Interviewer: What chemical problem does this site pose?

Designer: The target, a DUF6664 domain-containing protein from Clostridia, offers a mostly helical surface where aromatic and nonpolar side chains lie among acidic and basic ones. A binder has to cover the first kind without leaving the second unpaired. Everything here is computed, not measured: the structures are models, and the binding outcomes are predictions from a model's own score for the interface.

Interviewer: These are the two chains we start from.
Target sequence: MKSLFSENDIVLPEWLGNLLEKVDRDTVQELLAEHEEYQTFCAKRKELMNQYPVIETLLEDIGEVRISEQEHQAVLEYFQVRDKIENKERLYHYLYGHIHCYEYMKKIGVIKHENQ
Starting binder, 93 residues: MEIIILILAFGPLIYVFYFYYKRGKRKFPIKDVLELPKIEYKVIKYIVENNPDKTPDEKFAMILKVLAKVFNKAFNGEEVEVTDELIEEYLDS

The predicted pose of the binder on its target:
Amino acid sequence: MKSLFSENDIVLPEWLGNLLEKVDRDTVQELLAEHEEYQTFCAKRKELMNQYPVIETLLEDIGEVRISEQEHQAVLEYFQVRDKIENKERLYHYLYGHIHCYEYMKKIGVIKHENQ
Amino acid sequence: MEIIILILAFGPLIYVFYFYYKRGKRKFPIKDVLELPKIEYKVIKYIVENNPDKTPDEKFAMILKVLAKVFNKAFNGEEVEVTDELIEEYLDS
Repeated sequence: MKSLFSENDIVLPEWLGNLLEKVDRDTVQELLAEHEEYQTFCAKRKELMNQYPVIETLLEDIGEVRISEQEHQAVLEYFQVRDKIENKERLYHYLYGHIHCYEYMKKIGVIKHENQ
Repeated sequence: MEIIILILAFGPLIYVFYFYYKRGKRKFPIKDVLELPKIEYKVIKYIVENNPDKTPDEKFAMILKVLAKVFNKAFNGEEVEVTDELIEEYLDS
């Protein structure tokens, strides 16, 4: 039996990987279209990364990095904004999971269709 | 009916796991993620048991409405105690 985990500890069947990648794109597309707050957070994240290159340095490297108090506050704000973005995206992934599980159960007959 | 509840409670965790996996598992909260099925089971069981005259689609819509509100707060770091009264409040709002 082939494992679902290999290469970075996980191997997904191609159809499942494609489905999950589509969910990720649909989540972002829907949030950008429907949620002004999400748009604001994404714009703020981009602004912080552009204004404070130290953020990228801290995310990518381990080493001695000296930062100003202003840069430290920008890093904290970046993480707060990123957390808010991810909270929305995580919620939508979870909701898509429910919708897809429910529709699958209807397709295979575990849950009966209304009037057929 | 227990199998349907289990699938809806645990199946969506594949999508949550993928969300964390794709982002490099920076803060994968295994314990908190495993609490989600417990909350979901309570919501599903309450709605199913108290709405026997509704269709499966109607019950699922009710379940999803409540879960969306509960998990929106939970994912933003808010404490949510899921009680029968809270479920009814979310259904009415």
Every substitution we discuss is in the binder, and the starting design is the first reference. What if the first helix takes methionine in place of Leu8 and phenylalanine in place of Tyr15?

Designer: Leu8 lies against the target's Tyr102 and Met105. Tyr15 sits among Leu20, Val23, Tyr96, Gly97 and His100, with a hydrogen bond to His100. The variant is predicted to impair binding, so the reference stays. Met8 gains contacts with His98 and Cys101, but Phe15 loses Tyr96 and the hydrogen bond. Phenylalanine has no hydroxyl, which probably matters here, though the two substitutions aren't separated.

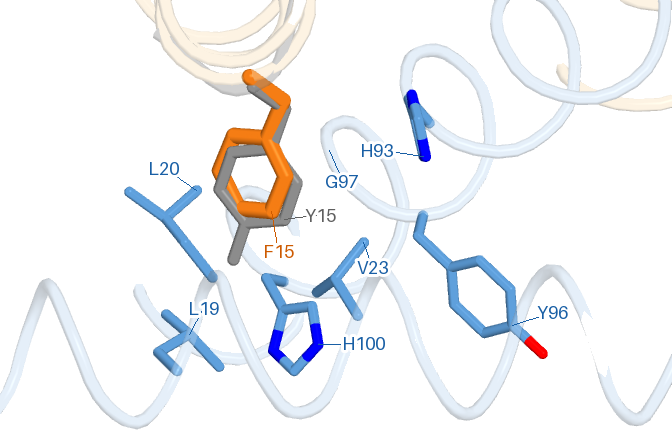
Phenylalanine in place of Tyr15 (old side chain gray, new one orange) near the target's Leu20, Val23, Tyr96 and His100 (blue). Only one of the repeated predictions is pictured each time, with dashes for its possible hydrogen bonds; the discussion ignores those that don't recur across predictions.

Interviewer: Same helix: asparagine in place of Pro12, with tyrosine in place of Phe17?

Designer: Pro12 nestles against the target's Tyr94, Gly97, His98 and Cys101, while Phe17 meets only Ile10. Together the changes are predicted to impair binding badly, and the reference is unchanged. Asn12 keeps just Tyr94 and His98, and Tyr17 has no lasting contact. A polar side chain is likely a poor substitute for proline in this largely nonpolar spot.

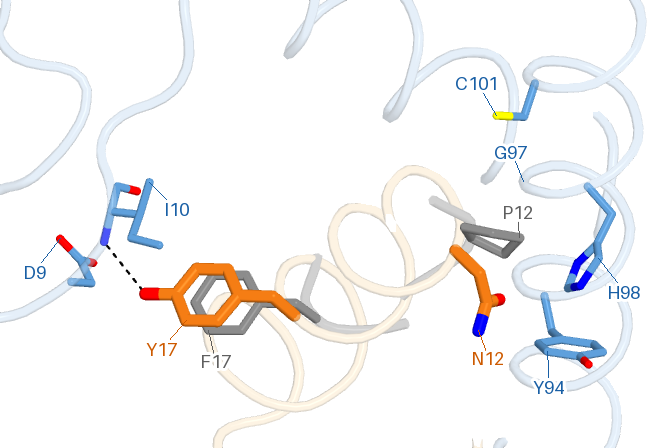
Asparagine in place of Pro12 and tyrosine in place of Phe17, with the target's Ile10, Tyr94, Gly97 and His98.

Interviewer: Next, four at once: threonine in place of Ile4, valine in place of Leu8, asparagine in place of Glu58 and glutamine in place of Asn76.

Designer: Ile4, near the start of the first helix, covers the target's Met105, Val110 and Ile111, and Leu8 covers Tyr102 and Met105. On the third helix, Asn76 hydrogen-bonds to Asn87, while Glu58 touches nothing steadily. This variant, too, is predicted to impair binding, and it is set aside. Thr4 keeps only Val110, Val8 only Met105, and Gln76 loses its hydrogen bond. Smaller side chains at 4 and 8 probably cover less nonpolar surface.

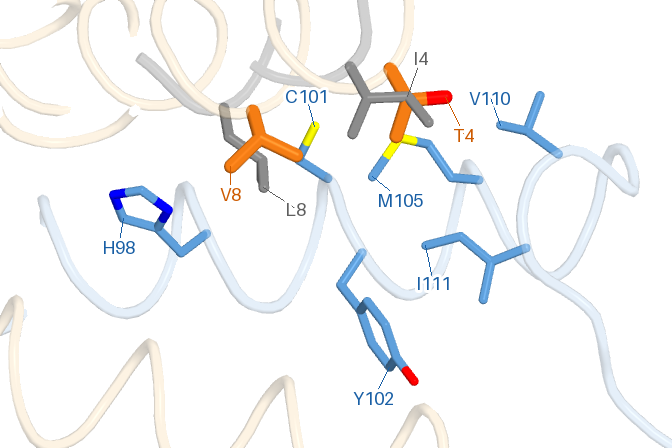
Threonine in place of Ile4 and valine in place of Leu8, with the target's Tyr102, Met105, Val110 and Ile111.

Interviewer: What about arginine in place of Pro12, plus valine in place of Phe60?

Designer: Pro12 has the contacts I described, and Phe60, on the third helix, rests on the target's His98, Ile99 and Tyr102. The pair is predicted to impair binding severely, leaving the reference in place. The model can't settle on how this variant docks, so there are no new contacts to read. Arginine's bulk and charge may not suit the proline's place, but that is a guess.

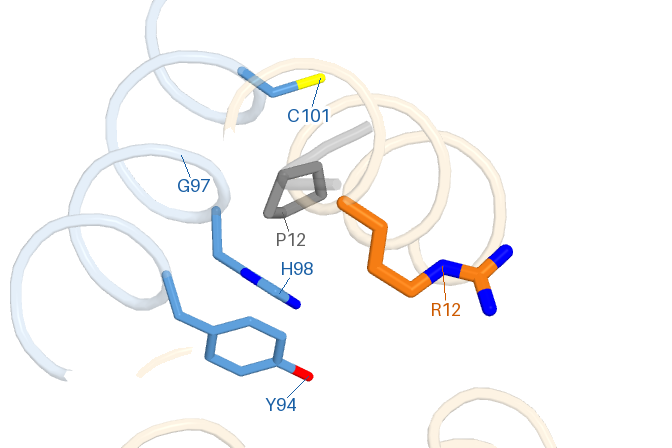
Arginine in place of Pro12, with the target's Tyr94, Gly97, His98 and Cys101.

Interviewer: And tryptophan in place of Tyr15, isoleucine in place of Val16, phenylalanine in place of Arg23 and tyrosine in place of Phe71?

Designer: Tyr15 we know. Val16 and Phe71 both lean on the target's Tyr94, and Arg23 forms salt bridges with Asp24 and Glu89. Binding is again predicted to be strongly impaired, and the reference holds. This docking is also unreliable in the model, so contacts can't explain the result. One plausible cost is the charge lost at 23, since phenylalanine cannot pair with acids.

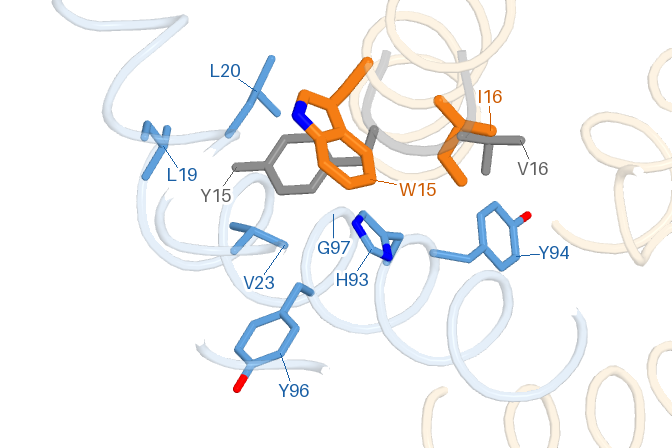
Tryptophan in place of Tyr15 and isoleucine in place of Val16, laid onto the earlier design's pose, with the target's Leu20, Val23, Tyr94 and Tyr96.

Interviewer: Now a loop residue and a helix residue: histidine in place of Lys25 and glycine in place of Phe71.

Designer: Lys25 has no steady contact, and Phe71 lies against the target's Tyr94. This variant is predicted to improve binding, and it becomes the reference. His25 hydrogen-bonds to Glu86, while Gly71 only grazes Leu91. The new hydrogen bond may help. The contacts don't show why losing the phenylalanine is tolerated, and the two changes can't be credited separately.

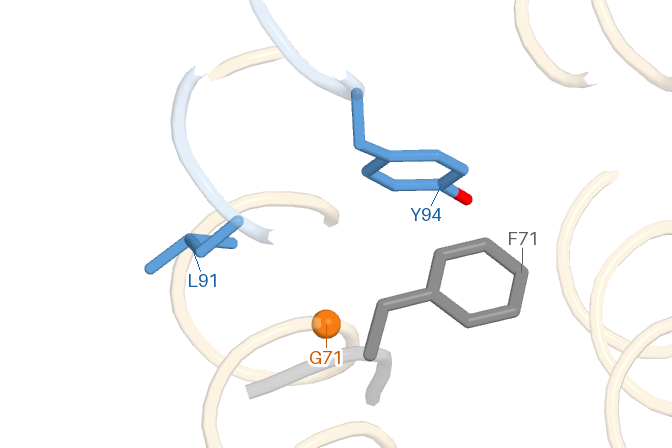
Glycine in place of Phe71, with the target's Leu91 and Tyr94.

Interviewer: On the second helix, histidine in place of Leu36 and aspartate in place of Glu40?

Designer: Leu36 sits on the target's Tyr94. Glu40 hydrogen-bonds to Tyr94 and His98. The double substitution is predicted to impair binding, so we keep the reference. Asp40 retains both hydrogen bonds, but His36 hardly meets Tyr94. The likelier weak point is therefore the polar ring at 36, though the pair was only tried together.

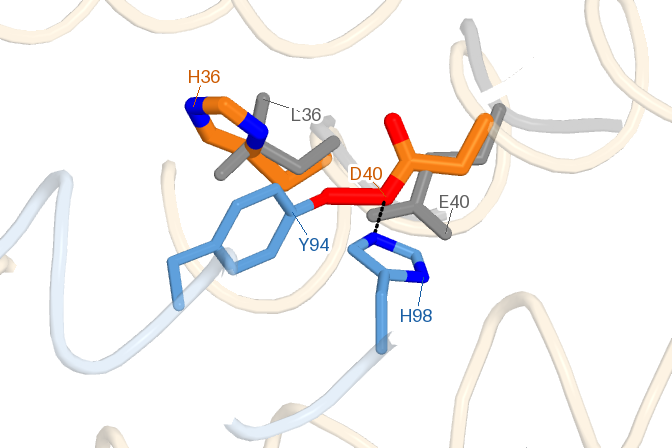
Histidine in place of Leu36 and aspartate in place of Glu40, with the target's Tyr94 and His98.

Interviewer: Then lysine in place of Leu6, serine in place of Glu40, serine in place of Pro56 and asparagine in place of Asp92.

Designer: Leu6 and Asp92 have no steady contact. Glu40 has its two hydrogen bonds, and Pro56, at the start of the third helix, hydrogen-bonds through its backbone to the target's Tyr102. The set is predicted to improve binding and is carried forward as the new reference. Ser40 keeps both hydrogen bonds; Ser56 keeps its backbone one and now rests against Tyr102. Those modest shifts don't fully account for the gain, and no single substitution can claim it.

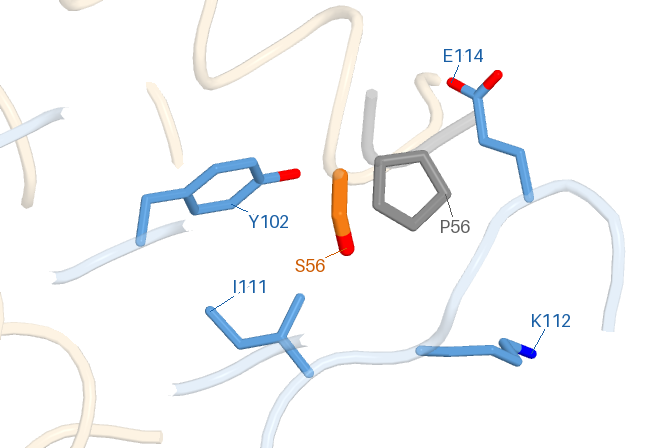
Serine in place of Pro56, with the target's Tyr102, Ile111 and Glu114.

Interviewer: From there, alanine in place of Pro12, phenylalanine in place of Arg23, valine in place of Leu36 and glutamine in place of Phe75?

Designer: Pro12 now touches the target's Tyr94, Gly97 and His98; Arg23 has its salt bridges, and Leu36 has Tyr94. Phe75, late in the third helix, covers Arg90, Leu91 and Tyr94. The result is predicted to impair binding heavily, and the reference remains. Ala12 and Val36 keep their partners. Phe23 merely brushes Asp24, Glu86 and His93, and Gln75 moves to Lys88. Losing charge at 23 and aromatic cover at 75 probably hurts.

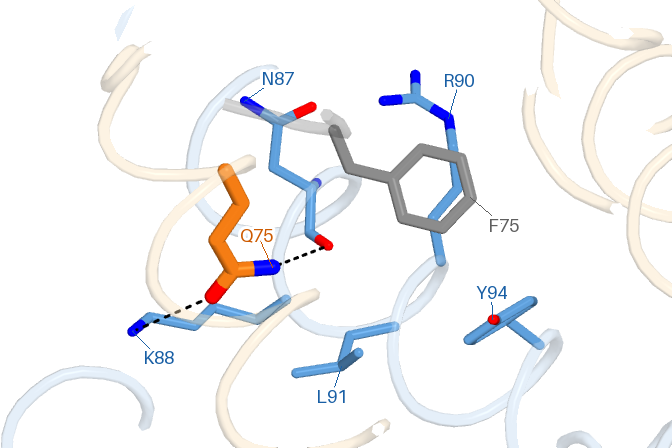
Glutamine in place of Phe75, with the target's Lys88, Arg90, Leu91 and Tyr94.

Interviewer: Another four: leucine in place of Ile4, aspartate in place of Thr55, proline in place of Ser56 and aspartate in place of Asn92.

Designer: Ile4 covers the target's Met105, Val110 and Ile111. Thr55, in a loop, meets Glu114, Ser56 has Tyr102, and Asn92 touches nothing. Predicted binding is essentially unchanged, so the reference is kept. Leu4 gives up Ile111, Asp55 scarcely reaches His113, and Pro56 keeps its backbone hydrogen bond while meeting Ile111 and His113. Small gains and losses may simply cancel.

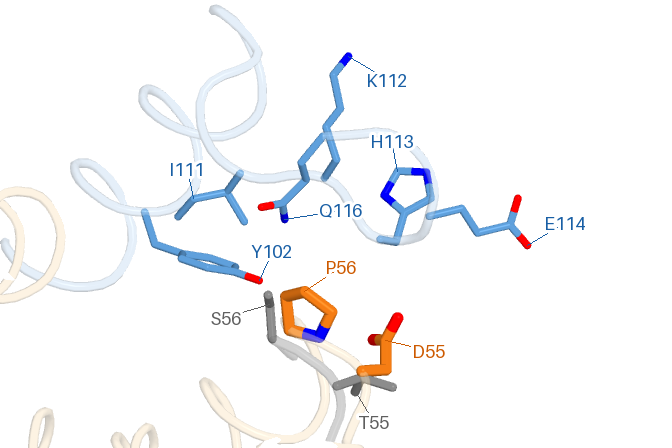
Aspartate in place of Thr55 and proline in place of Ser56, with the target's Tyr102, Ile111, His113 and Glu114.

Interviewer: What of alanine in place of Val70 and phenylalanine in place of Ala74?

Designer: Both sit on the third helix without a steady target contact. The variant is predicted to leave binding about where it was, and it isn't adopted. Neither new side chain gains a contact, which fits positions facing away from the target.

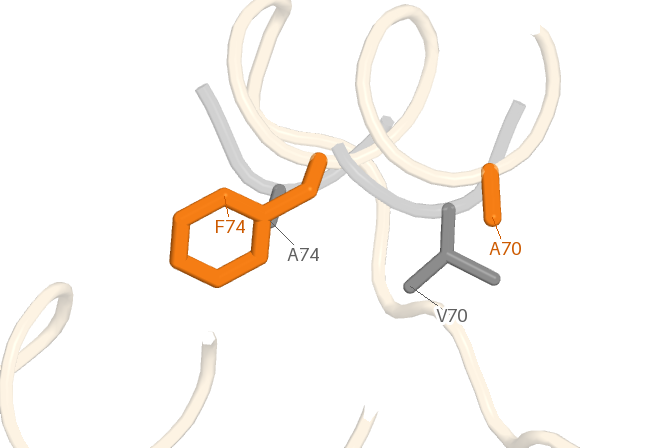
Alanine in place of Val70 and phenylalanine in place of Ala74, with no target residue close enough to draw.

Interviewer: Leucine in place of Ala9, histidine in place of Lys22, asparagine in place of Arg23 and tryptophan in place of Asn72?

Designer: Ala9 just grazes the target's His98. Lys22 forms salt bridges with Glu21 and Asp24, Arg23 with Asp24 and Glu89, and Asn72 lies on Leu91. This one is predicted to impair binding greatly, and the reference survives. Trp72 adds His35 and Lys88, but His22 has no steady contact and Asn23 only skims Glu86. The lost salt bridges probably outweigh the tryptophan's added contact.

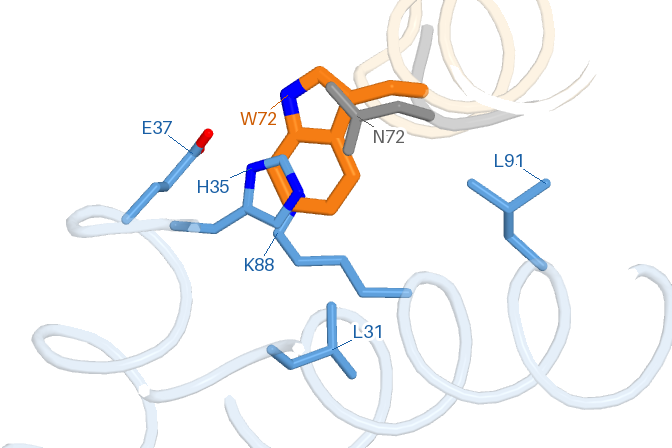
Tryptophan in place of Asn72, with the old binder laid onto the new pose and the target's His35, Lys88 and Leu91.

Interviewer: Next, tyrosine in place of Phe19, leucine in place of Phe60, glutamine in place of Leu67 and aspartate in place of Gly71.

Designer: Phe19 covers the target's Glu86, Glu89, Arg90 and His93. Phe60 has His98, Ile99 and Tyr102; Leu67 has Tyr94 and His98; Gly71 hardly makes contact. Binding is predicted to be impaired by a wide margin, with no change of reference. Tyr19 keeps its neighbors and adds a hydrogen bond to Glu89, and Asp71 meets Leu91. But Leu60 keeps only Tyr102, and Gln67 keeps nothing. Lost nonpolar cover at 60 and 67 is the likelier cause.

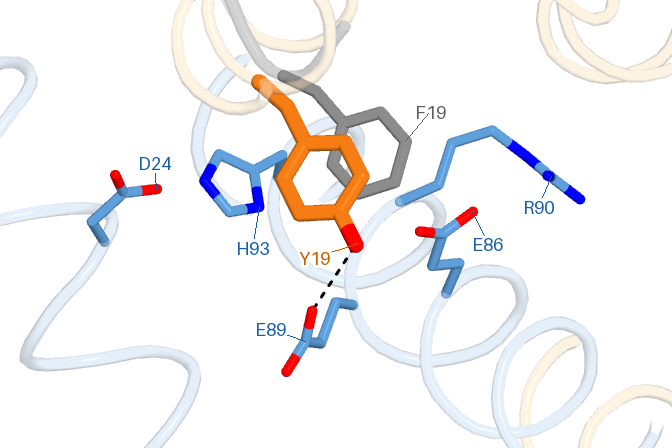
Tyrosine in place of Phe19, with the target's Glu86, Glu89, Arg90 and His93.

Interviewer: And a charge swap within the binder, glutamate in place of Lys31 and lysine in place of Glu89?

Designer: Neither binder residue, on the second and fourth helices, has a steady target contact. The swap is predicted to make no real difference to binding, and the reference stands. The new side chains don't reach the target either, so a flat result is unsurprising.

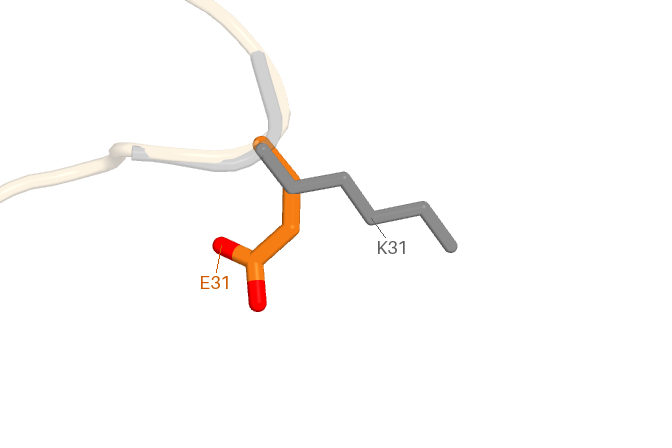
Glutamate in place of Lys31, with no target residue close enough to draw.

Interviewer: Lysine in place of Tyr15, arginine in place of Tyr21, tyrosine in place of Arg23 and methionine in place of Leu67?

Designer: Tyr15 now also touches the target's His93. Tyr21 meets Phe5 and hydrogen-bonds to the backbone of Ser6; Arg23 and Leu67 are as before. The combination is predicted to impair binding sharply, and it is dropped. Lys15 retains only His93, Arg21 shifts to the backbone of Ile10, Tyr23 trades salt bridges for a hydrogen bond to Glu89, and Met67 loses His98. Lysine probably can't replace the broad aromatic contact at 15.

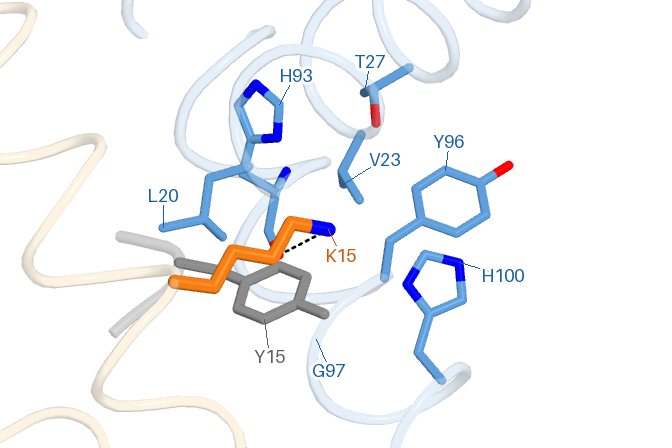
Lysine in place of Tyr15, with the target's Leu20, Val23, His93, Tyr96 and His100.

Interviewer: Then alanine in place of Tyr18, glycine in place of Phe19, threonine in place of Lys22 and asparagine in place of Asp57.

Designer: Tyr18 lies on the target's Leu20 and hydrogen-bonds to Glu21. Phe19 and Lys22 have the partners already named, and Asp57, on the third helix, hydrogen-bonds to Tyr102 and forms a salt bridge with Lys106. The variant is predicted to impair binding, and the reference is retained. Asn57 hydrogen-bonds to Tyr102, Lys106 and Glu114, yet Gly19 hardly reaches His93, and Thr22 has no charge to pair. Lost bulk and charge on the first helix probably cost more than Asn57 returns.

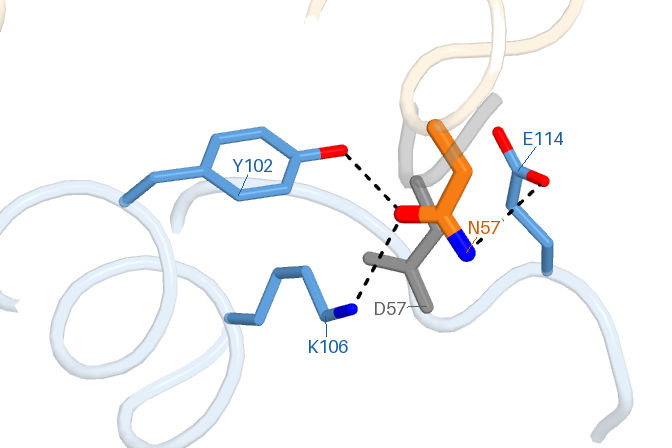
Asparagine in place of Asp57, with the target's Tyr102, Lys106 and Glu114.

Interviewer: Last, glutamate in place of Tyr20, asparagine in place of His25, tryptophan in place of Phe60 and glutamine in place of Asn76?

Designer: Tyr20 hydrogen-bonds to the target's Arg90, His25 to Glu86 and Asn76 to Asn87, while Phe60 has its usual three neighbors. This is predicted to impair binding, so the reference doesn't move. Glu20 gains a salt bridge with Arg90, but Asn25 and Gln76 lose their hydrogen bonds and Trp60 loses Ile99. Those losses may outweigh the new charge pair.

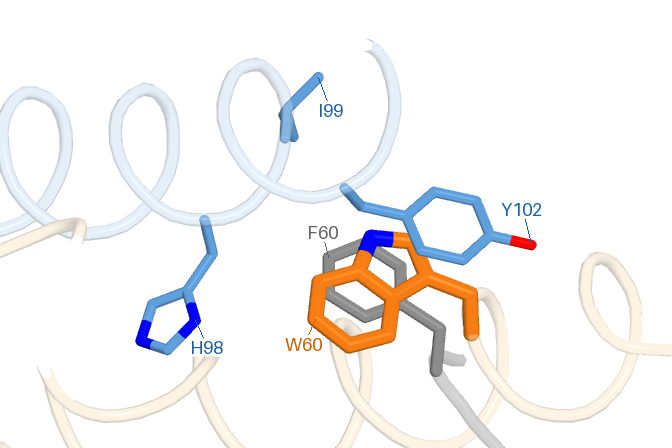
Tryptophan in place of Phe60, with the target's His98, Ile99 and Tyr102.

Interviewer: So which design ends up best?

Designer: The reference set by the four-part variant with Ser40 and Ser56. It differs from the start by Lys6, His25, Ser40, Ser56, Gly71 and Asn92, and is predicted to bind better than the starting design.
Final binder: MEIIIKILAFGPLIYVFYFYYKRGHRKFPIKDVLELPKISYKVIKYIVENNPDKTSDEKFAMILKVLAKVGNKAFNGEEVEVTDELIEEYLNS

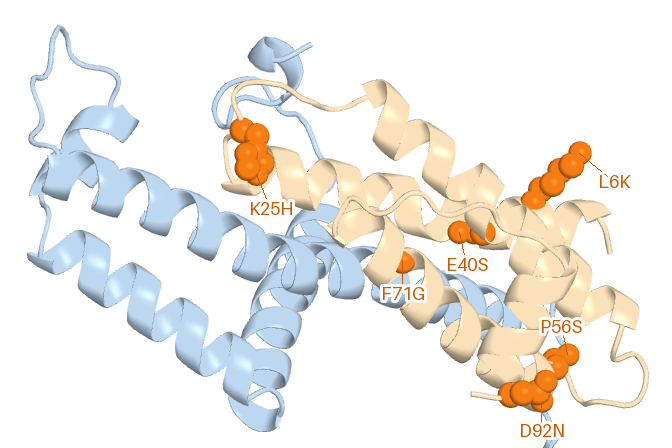
The whole final complex, target pale blue and binder pale orange, with the side chains that differ from the start as orange spheres.

Interviewer: What does this target want from a binder?

Designer: The predictions favor a first helix that does two jobs. Ile4, Leu8, Pro12 and Tyr15 cover nonpolar and aromatic surface. Leucine at 4 appears tolerable, but each replacement tried at 8, 12 or 15 came in a variant that scored worse. Farther along, Lys22 and Arg23 should stay positive to face the target's Glu21, Asp24 and Glu89, and Phe19 should stay large.

On the third helix, Phe60, Leu67 and Phe75 look worth keeping as nonpolar cover, and Asn76 as the partner for Asn87. Leu36 suits Tyr94 from the second helix. Small polar serines fit at 40 and 56, glycine is acceptable at 71, and histidine at 25 can reach Glu86.

What to avoid is polar or shrunken side chains in the nonpolar patches, and uncharged ones opposite the acids. Positions 31, 70, 74 and 89 seem to matter little. All of this carries one doubt: every variant combined substitutions, so these are patterns across groups, not proven effects of single residues.